Our starting design is a 66-residue helical minibinder, and its target is the ribosomal silencing factor RsfS from a Caldisericota bacterium.

Here is the target: MEKDYKKLVRIAARNLYNKQAENVFIYDVRNVSPFFDWVLVATGKNETHLRALLESLVEEMEKNFLSPHHIEGEEGKRWVVIDYKGFVVHIFLPEVRRYYEFDRIFEGMKKLRFVYRK

And here is the starting binder: MAEEIIRLLKKIVKHPPPPYRLLFRTLRSLFGGSATEYEVEGDSTEELRREFEELAKEIKAARKKQ

The two are predicted to dock like this:
Amino acid sequence: MEKDYKKLVRIAARNLYNKQAENVFIYDVRNVSPFFDWVLVATGKNETHLRALLESLVEEMEKNFLSPHHIEGEEGKRWVVIDYKGFVVHIFLPEVRRYYEFDRIFEGMKKLRFVYRK
Amino acid sequence: MAEEIIRLLKKIVKHPPPPYRLLFRTLRSLFGGSATEYEVEGDSTEELRREFEELAKEIKAARKKQ
Repeated sequence: MEKDYKKLVRIAARNLYNKQAENVFIYDVRNVSPFFDWVLVATGKNETHLRALLESLVEEMEKNFLSPHHIEGEEGKRWVVIDYKGFVVHIFLPEVRRYYEFDRIFEGMKKLRFVYRK
Repeated sequence: MAEEIIRLLKKIVKHPPPPYRLLFRTLRSLFGGSATEYEVEGDSTEELRREFEELAKEIKAARKKQ
């Protein structure tokens, strides 16, 4: 109910980063969005890698008692979106991220750091 | 921001990607409009394309007020 989505989205970002996802960013959308606090974006190198990232992410978040509310795009493995209610995760293939230029809509928005401690 | 969302919406309308419902929800939330539940919808890409077009119109209208 009172989930700490800031902590959870950082766990998600670290998981993706540790599994070699590229260009992993957390955008702070709390000042503009009534639904999400955070938008997490990442790039998988290819379809196989993107699928592995999705599987790893879902497994990690389950260990933190957070199940996806909805997932879309998982069949194509080109652009997958996972709705975790307090944050949303977008995972792209490189060419897809470049074509839509998704990150540009967040220009000027703050990013949340997910630097880990040893 | 609003301008970049409009740019993205144009590409989405032209080449609809598979995650269209959650993409709409993401973009809708970033514009700050009232939530419309996407769960109960028509089952066609064309209906969602219309939703993207309406969102673009709403954003353009809001920009003219500035």

The binder's first helix lies against the target helix running from Y99 to F106. A proline-rich loop then crosses target W79, and the second helix covers strand residues around E72 and H90 before reaching the target's F35 and F36. Every structure we see is modeled, and every verdict on binding is a prediction drawn from those models, not a measurement.

## Candidate 1: P18E and T45I

We begin with P18E, at a loop proline that just brushes target G73, and T45I, in the third helix away from the interface. The pair is predicted to improve binding and gives us our working design. E18 rests against G73 and hydrogen-bonds to the backbone of target E75 and G76. Those bonds plausibly outweigh repulsion from E75, though we cannot separate the edits.

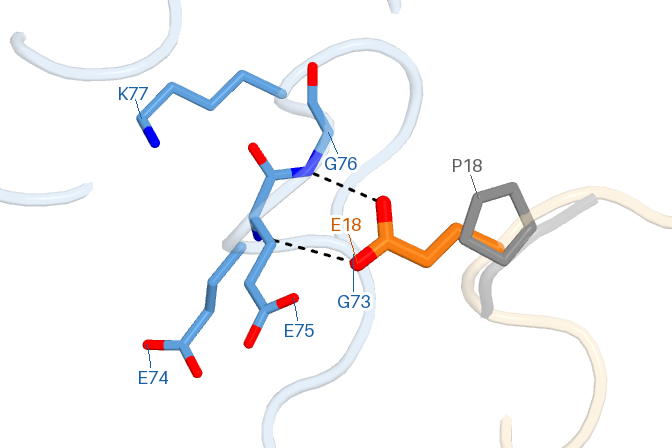
P18E beside target G73 through K77, with the old side chain gray, the new one orange and target residues blue. These views use one predicted model apiece and draw its polar contacts as dashes; the text goes by what most predictions agree on, which may be fewer bonds.

## Candidate 2: E4R, E18H and L22F

E4R replaces a first-helix salt bridge partner of target R104, E18H changes that loop glutamate, and L22F enlarges a second-helix leucine touching target H70, I71, E72, V81 and D83. This is a poorer predicted binder, so we set it aside. R4 pairs with target E107 but sits near positive R104, H18 lacks the backbone bonds, and F22 shifts toward target F36 and V88. Any of these could contribute.

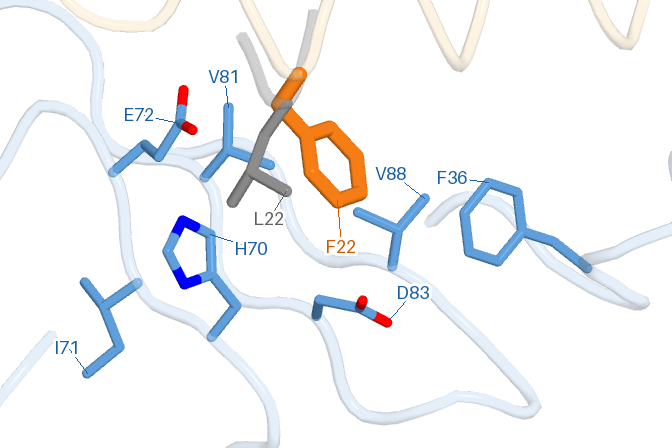
L22F among target F36, H70, E72, V81, D83 and V88.

## Candidate 3: L8W

In the first helix, L8 nestles against target Y100, F102 and I105. L8W is predicted to impair binding, and leucine stays. The model cannot place this binder reliably, so crowding by the larger ring is only a guess.

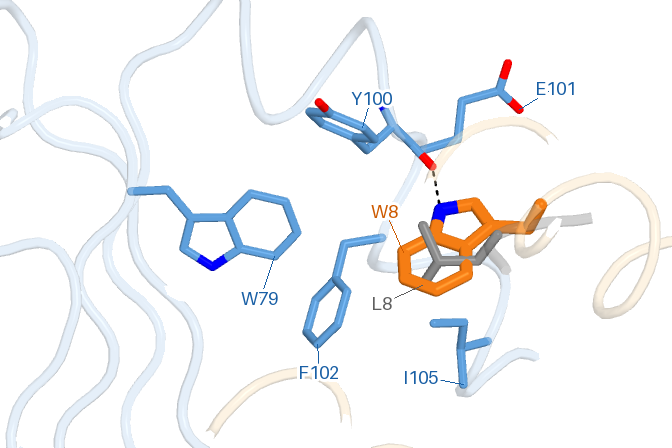
L8W near target Y100, F102 and I105.

## Candidate 4: P19Q and S29W

P19Q changes a loop proline lying on target E72, G73, W79 and V81. S29W changes a second-helix serine that hydrogen-bonds to target S33 and touches F35. The result is a far poorer predicted binder, and we keep neither edit. With no dependable pose, we have no contacts to explain why.

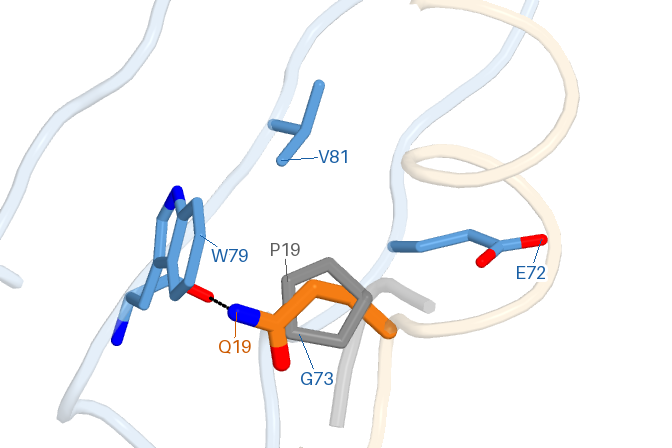
P19Q with target E72, G73, W79 and V81.

## Candidate 5: R7M and E18I

First-helix R7 bonds to the backbone of target Y100 and E101 and forms a salt bridge with E101. Here R7M comes with E18I, at the glutamate that grips the target's loop backbone. Together they are predicted to impair binding and are dropped. The pose is uncertain, but neither new side chain can donate or accept the old hydrogen bonds, a plausible cost.

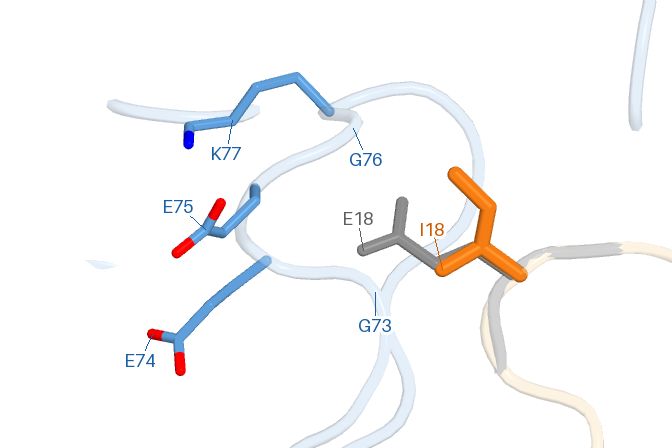
E18I alongside target G73 through K77.

## Candidate 6: M1F and R7F

Now R7F changes that same arginine, while M1F changes the binder's first residue, which touches target M109. We get a poorer predicted binder, and the working design stands. F1 still meets M109, but F7 only grazes target E101 and R104. Losing arginine's polar contacts would fit both this result and the previous one, although neither isolates it.

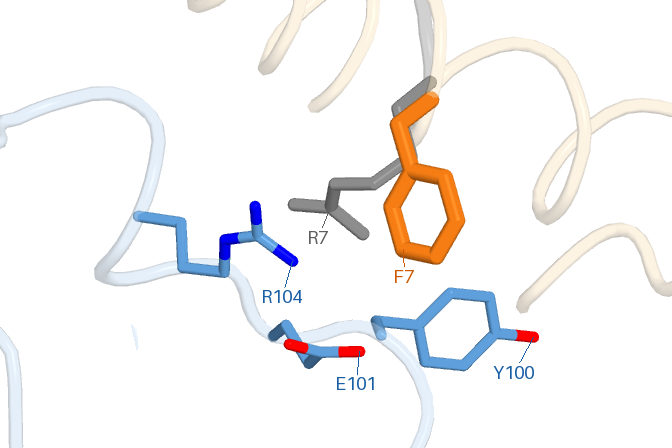
R7F beside target Y100, E101 and R104.

## Candidate 7: H15N

Loop residue H15 hydrogen-bonds to target Y99 and, through its own backbone, to Y100. H15N leaves predicted binding about the same, and we retain histidine. Only the backbone bond survives, suggesting that the side-chain bond adds little.

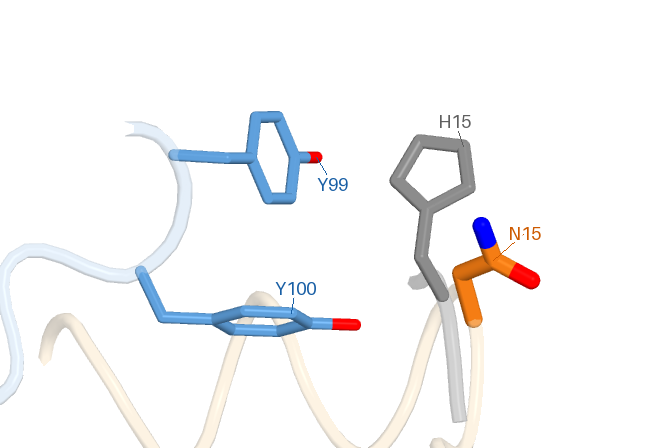
H15N with target Y99 and Y100.

## Candidate 8: Y38R

Y38R replaces a second-helix tyrosine leaning on target F35. Predicted binding is essentially unchanged, so the edit is not carried forward. Arginine finds no lasting partner, and the aromatic contact appears dispensable.

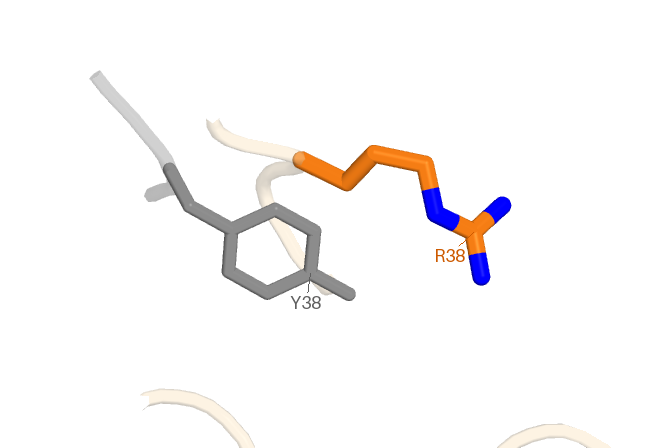
Y38R with the old binder overlaid on the new pose and no target residue near enough to draw.

## Candidate 9: L22S and G32E

L22S shrinks the leucine lying across the target's strands, including acidic E72 and D83. Farther along the second helix, G32E replaces a glycine that skims target V32. This combination is a better predicted binder and becomes the working design.

S22 keeps its backbone bond to E72, adds a side-chain bond to it and still touches target V81, while E32 makes no stable contact. A small polar residue probably suits this acidic patch, though the edits arrive together. Notice also that binder T26 loses its hydrogen bond to target H90.

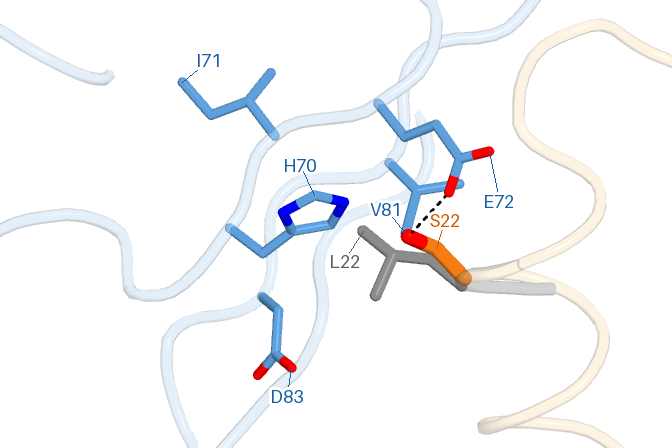
L22S against target H70, I71, E72, V81 and D83.

## Candidate 10: T26Q, I59V and R63I

Second-helix T26 now scarcely reaches target F36, V88 and H90. T26Q lengthens it, while I59V and R63I alter third-helix positions off the interface. The three are predicted to improve binding, and all carry forward.

Q26 hydrogen-bonds to H90 and lies against F36 and V88, and binder L30 also gains contact with F36. Glutamine's reach is the likeliest explanation, but the third-helix edits could act indirectly.

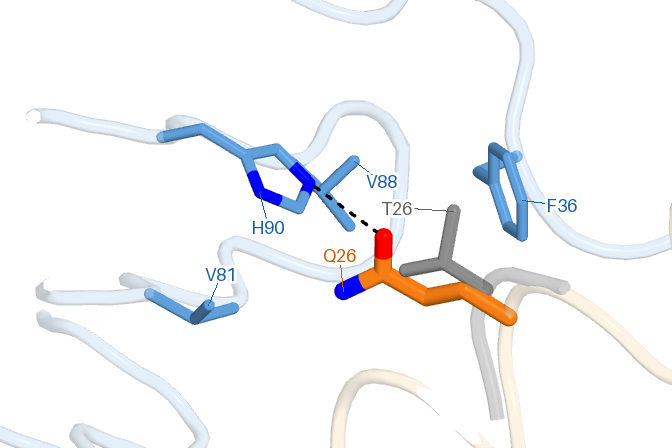
T26Q among target F36, V81, V88 and H90.

## Candidate 11: R25I

Next door, R25 has only a glancing contact with target H70 at this stage. With R25I, predicted binding holds about level, and arginine stays. Isoleucine does not engage the target, so this position seems to contribute little here.

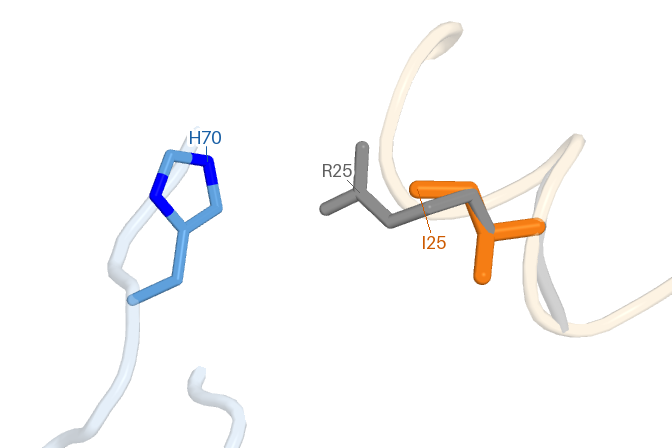
R25I near target H70.

## Candidate 12: P19L, L23Y and L30M

P19L replaces the proline on target E72, W79 and V81. In the second helix, L23Y replaces another partner of W79, and L30M changes a leucine touching target V29, V32, F36 and F106. These edits are predicted to impair binding sharply, and none is kept.

Neither L19 nor Y23 holds W79, and M30 loses both valines. Eroded hydrophobic packing is a likely cause, but we cannot apportion it among the edits.

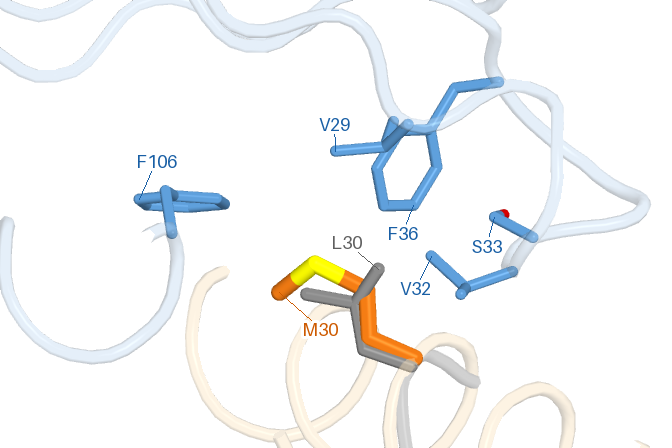
L30M with target V29, V32, F36 and F106.

## Candidate 13: M1L

Binder M1 now touches target V32, I105 and M109. M1L yields a poorer predicted binder, so methionine remains. Leucine keeps the same partners, although binder I5 loses contact with I105. Perhaps the branched side chain fits less easily, but the contacts do not fully explain this.

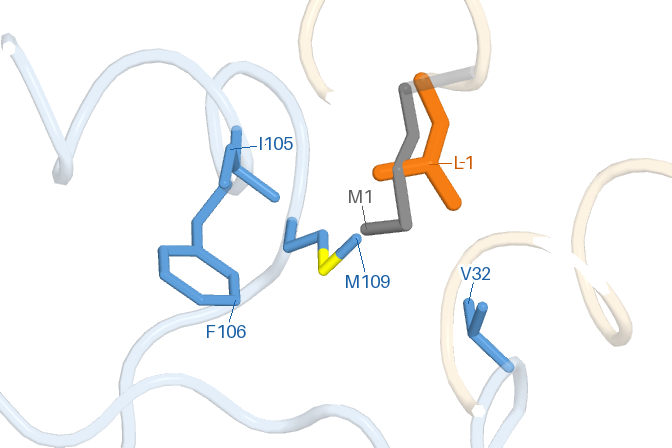
M1L among target V32, I105, F106 and M109.

## Candidate 14: P19N

P19N changes only the loop proline resting on target E72, W79 and V81. It is predicted to impair binding, and we leave it behind. Asparagine retains those neighbors and even bonds to W79's backbone, but binder S22 loses its side-chain bond to E72. Proline may hold the loop in a useful shape, which would also fit the candidates containing P19Q and P19L.

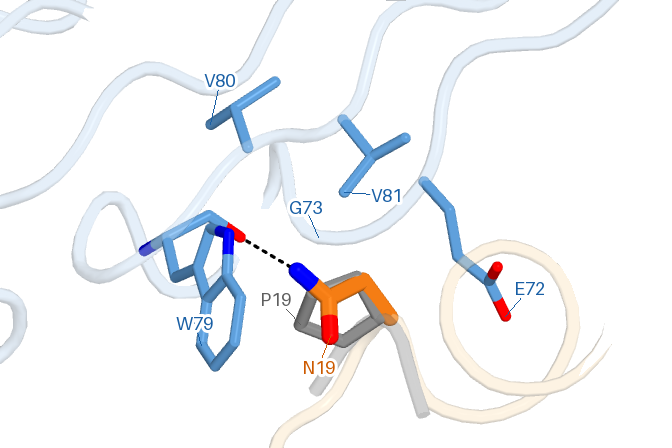
P19N beside target E72, W79 and V81.

## Candidate 15: Y20A

Y20A trims a second-helix tyrosine that hardly meets target E72. This is a better predicted binder and our new working design. Alanine is just as marginal at the interface, so the contacts offer no explanation. Its preference for helices is one possibility.

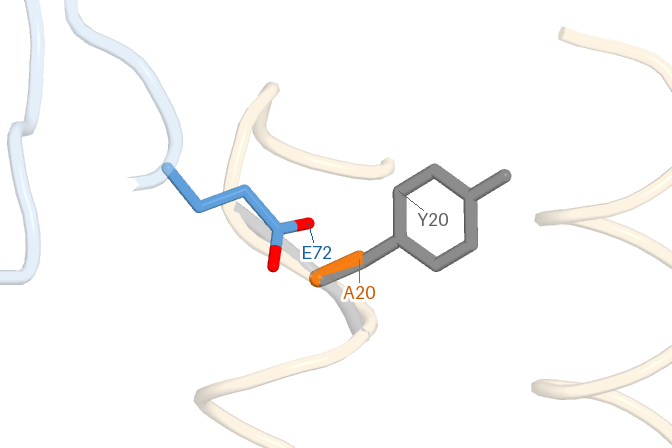
Y20A near target E72.

## Candidate 16: S22L and Q26T

S22L and Q26T restore two starting residues, replacing the serine bonded to target E72 and the glutamine spanning target F36, V88 and H90. The reversal makes a far poorer predicted binder and is not adopted.

L22 regains its broad contacts but lacks the side-chain bond to E72. T26 bonds to H90 yet misses F36 and V88, and binder L30 also loses F36. Since the other edits remain in place, this supports S22 and Q26 as a pair, without telling us each one's share.

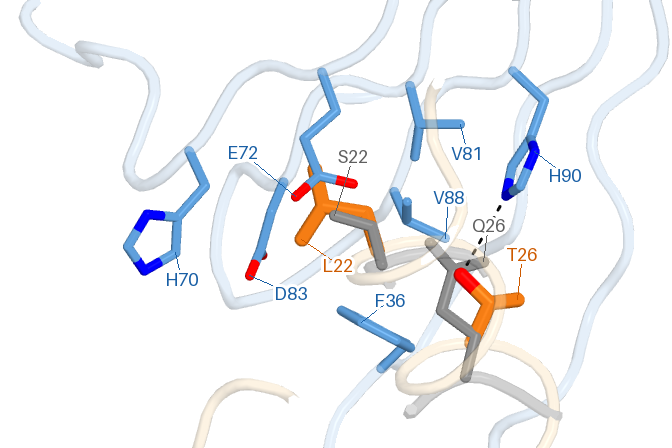
S22L and Q26T with target F36, E72, V81, V88 and H90.

## What the predictions favor

The best design is candidate 15, a far better predicted binder than the start, with a confidently modeled interface. It carries P18E, Y20A, L22S, T26Q, G32E, T45I, I59V and R63I.

Here is its sequence: MAEEIIRLLKKIVKHPPEPARSLFRQLRSLFEGSATEYEVEGDSIEELRREFEELAKEVKAAIKKQ

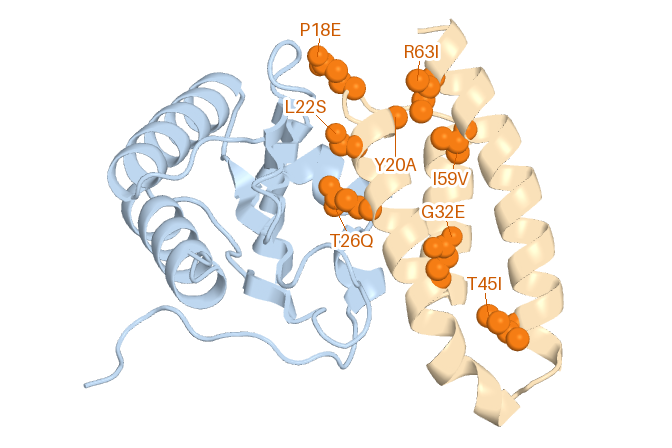
The final complex, with the target pale blue, the binder pale orange and side chains that differ from the start as orange spheres.

Along the target's helix, the predictions favor methionine at binder position 1 and leucine at 8, with E4, R7 and K11 supplying polar contacts. In the binder's loop, they favor proline at 19 over target W79, and probably glutamate at 18 to bond with the target's backbone. In the second helix, they favor alanine at 20, a small hydrogen-bonding serine at 22 paired with a longer glutamine at 26 and, less certainly, leucines at 23 and 30 for hydrophobic packing.

Binder positions 15, 25 and 38 tolerate the replacements we have seen. The predictions argue against tryptophan at 8, leucine at 1, replacing P19 or reverting 22 and 26 together, and more tentatively against a hydrophobic side chain at 7.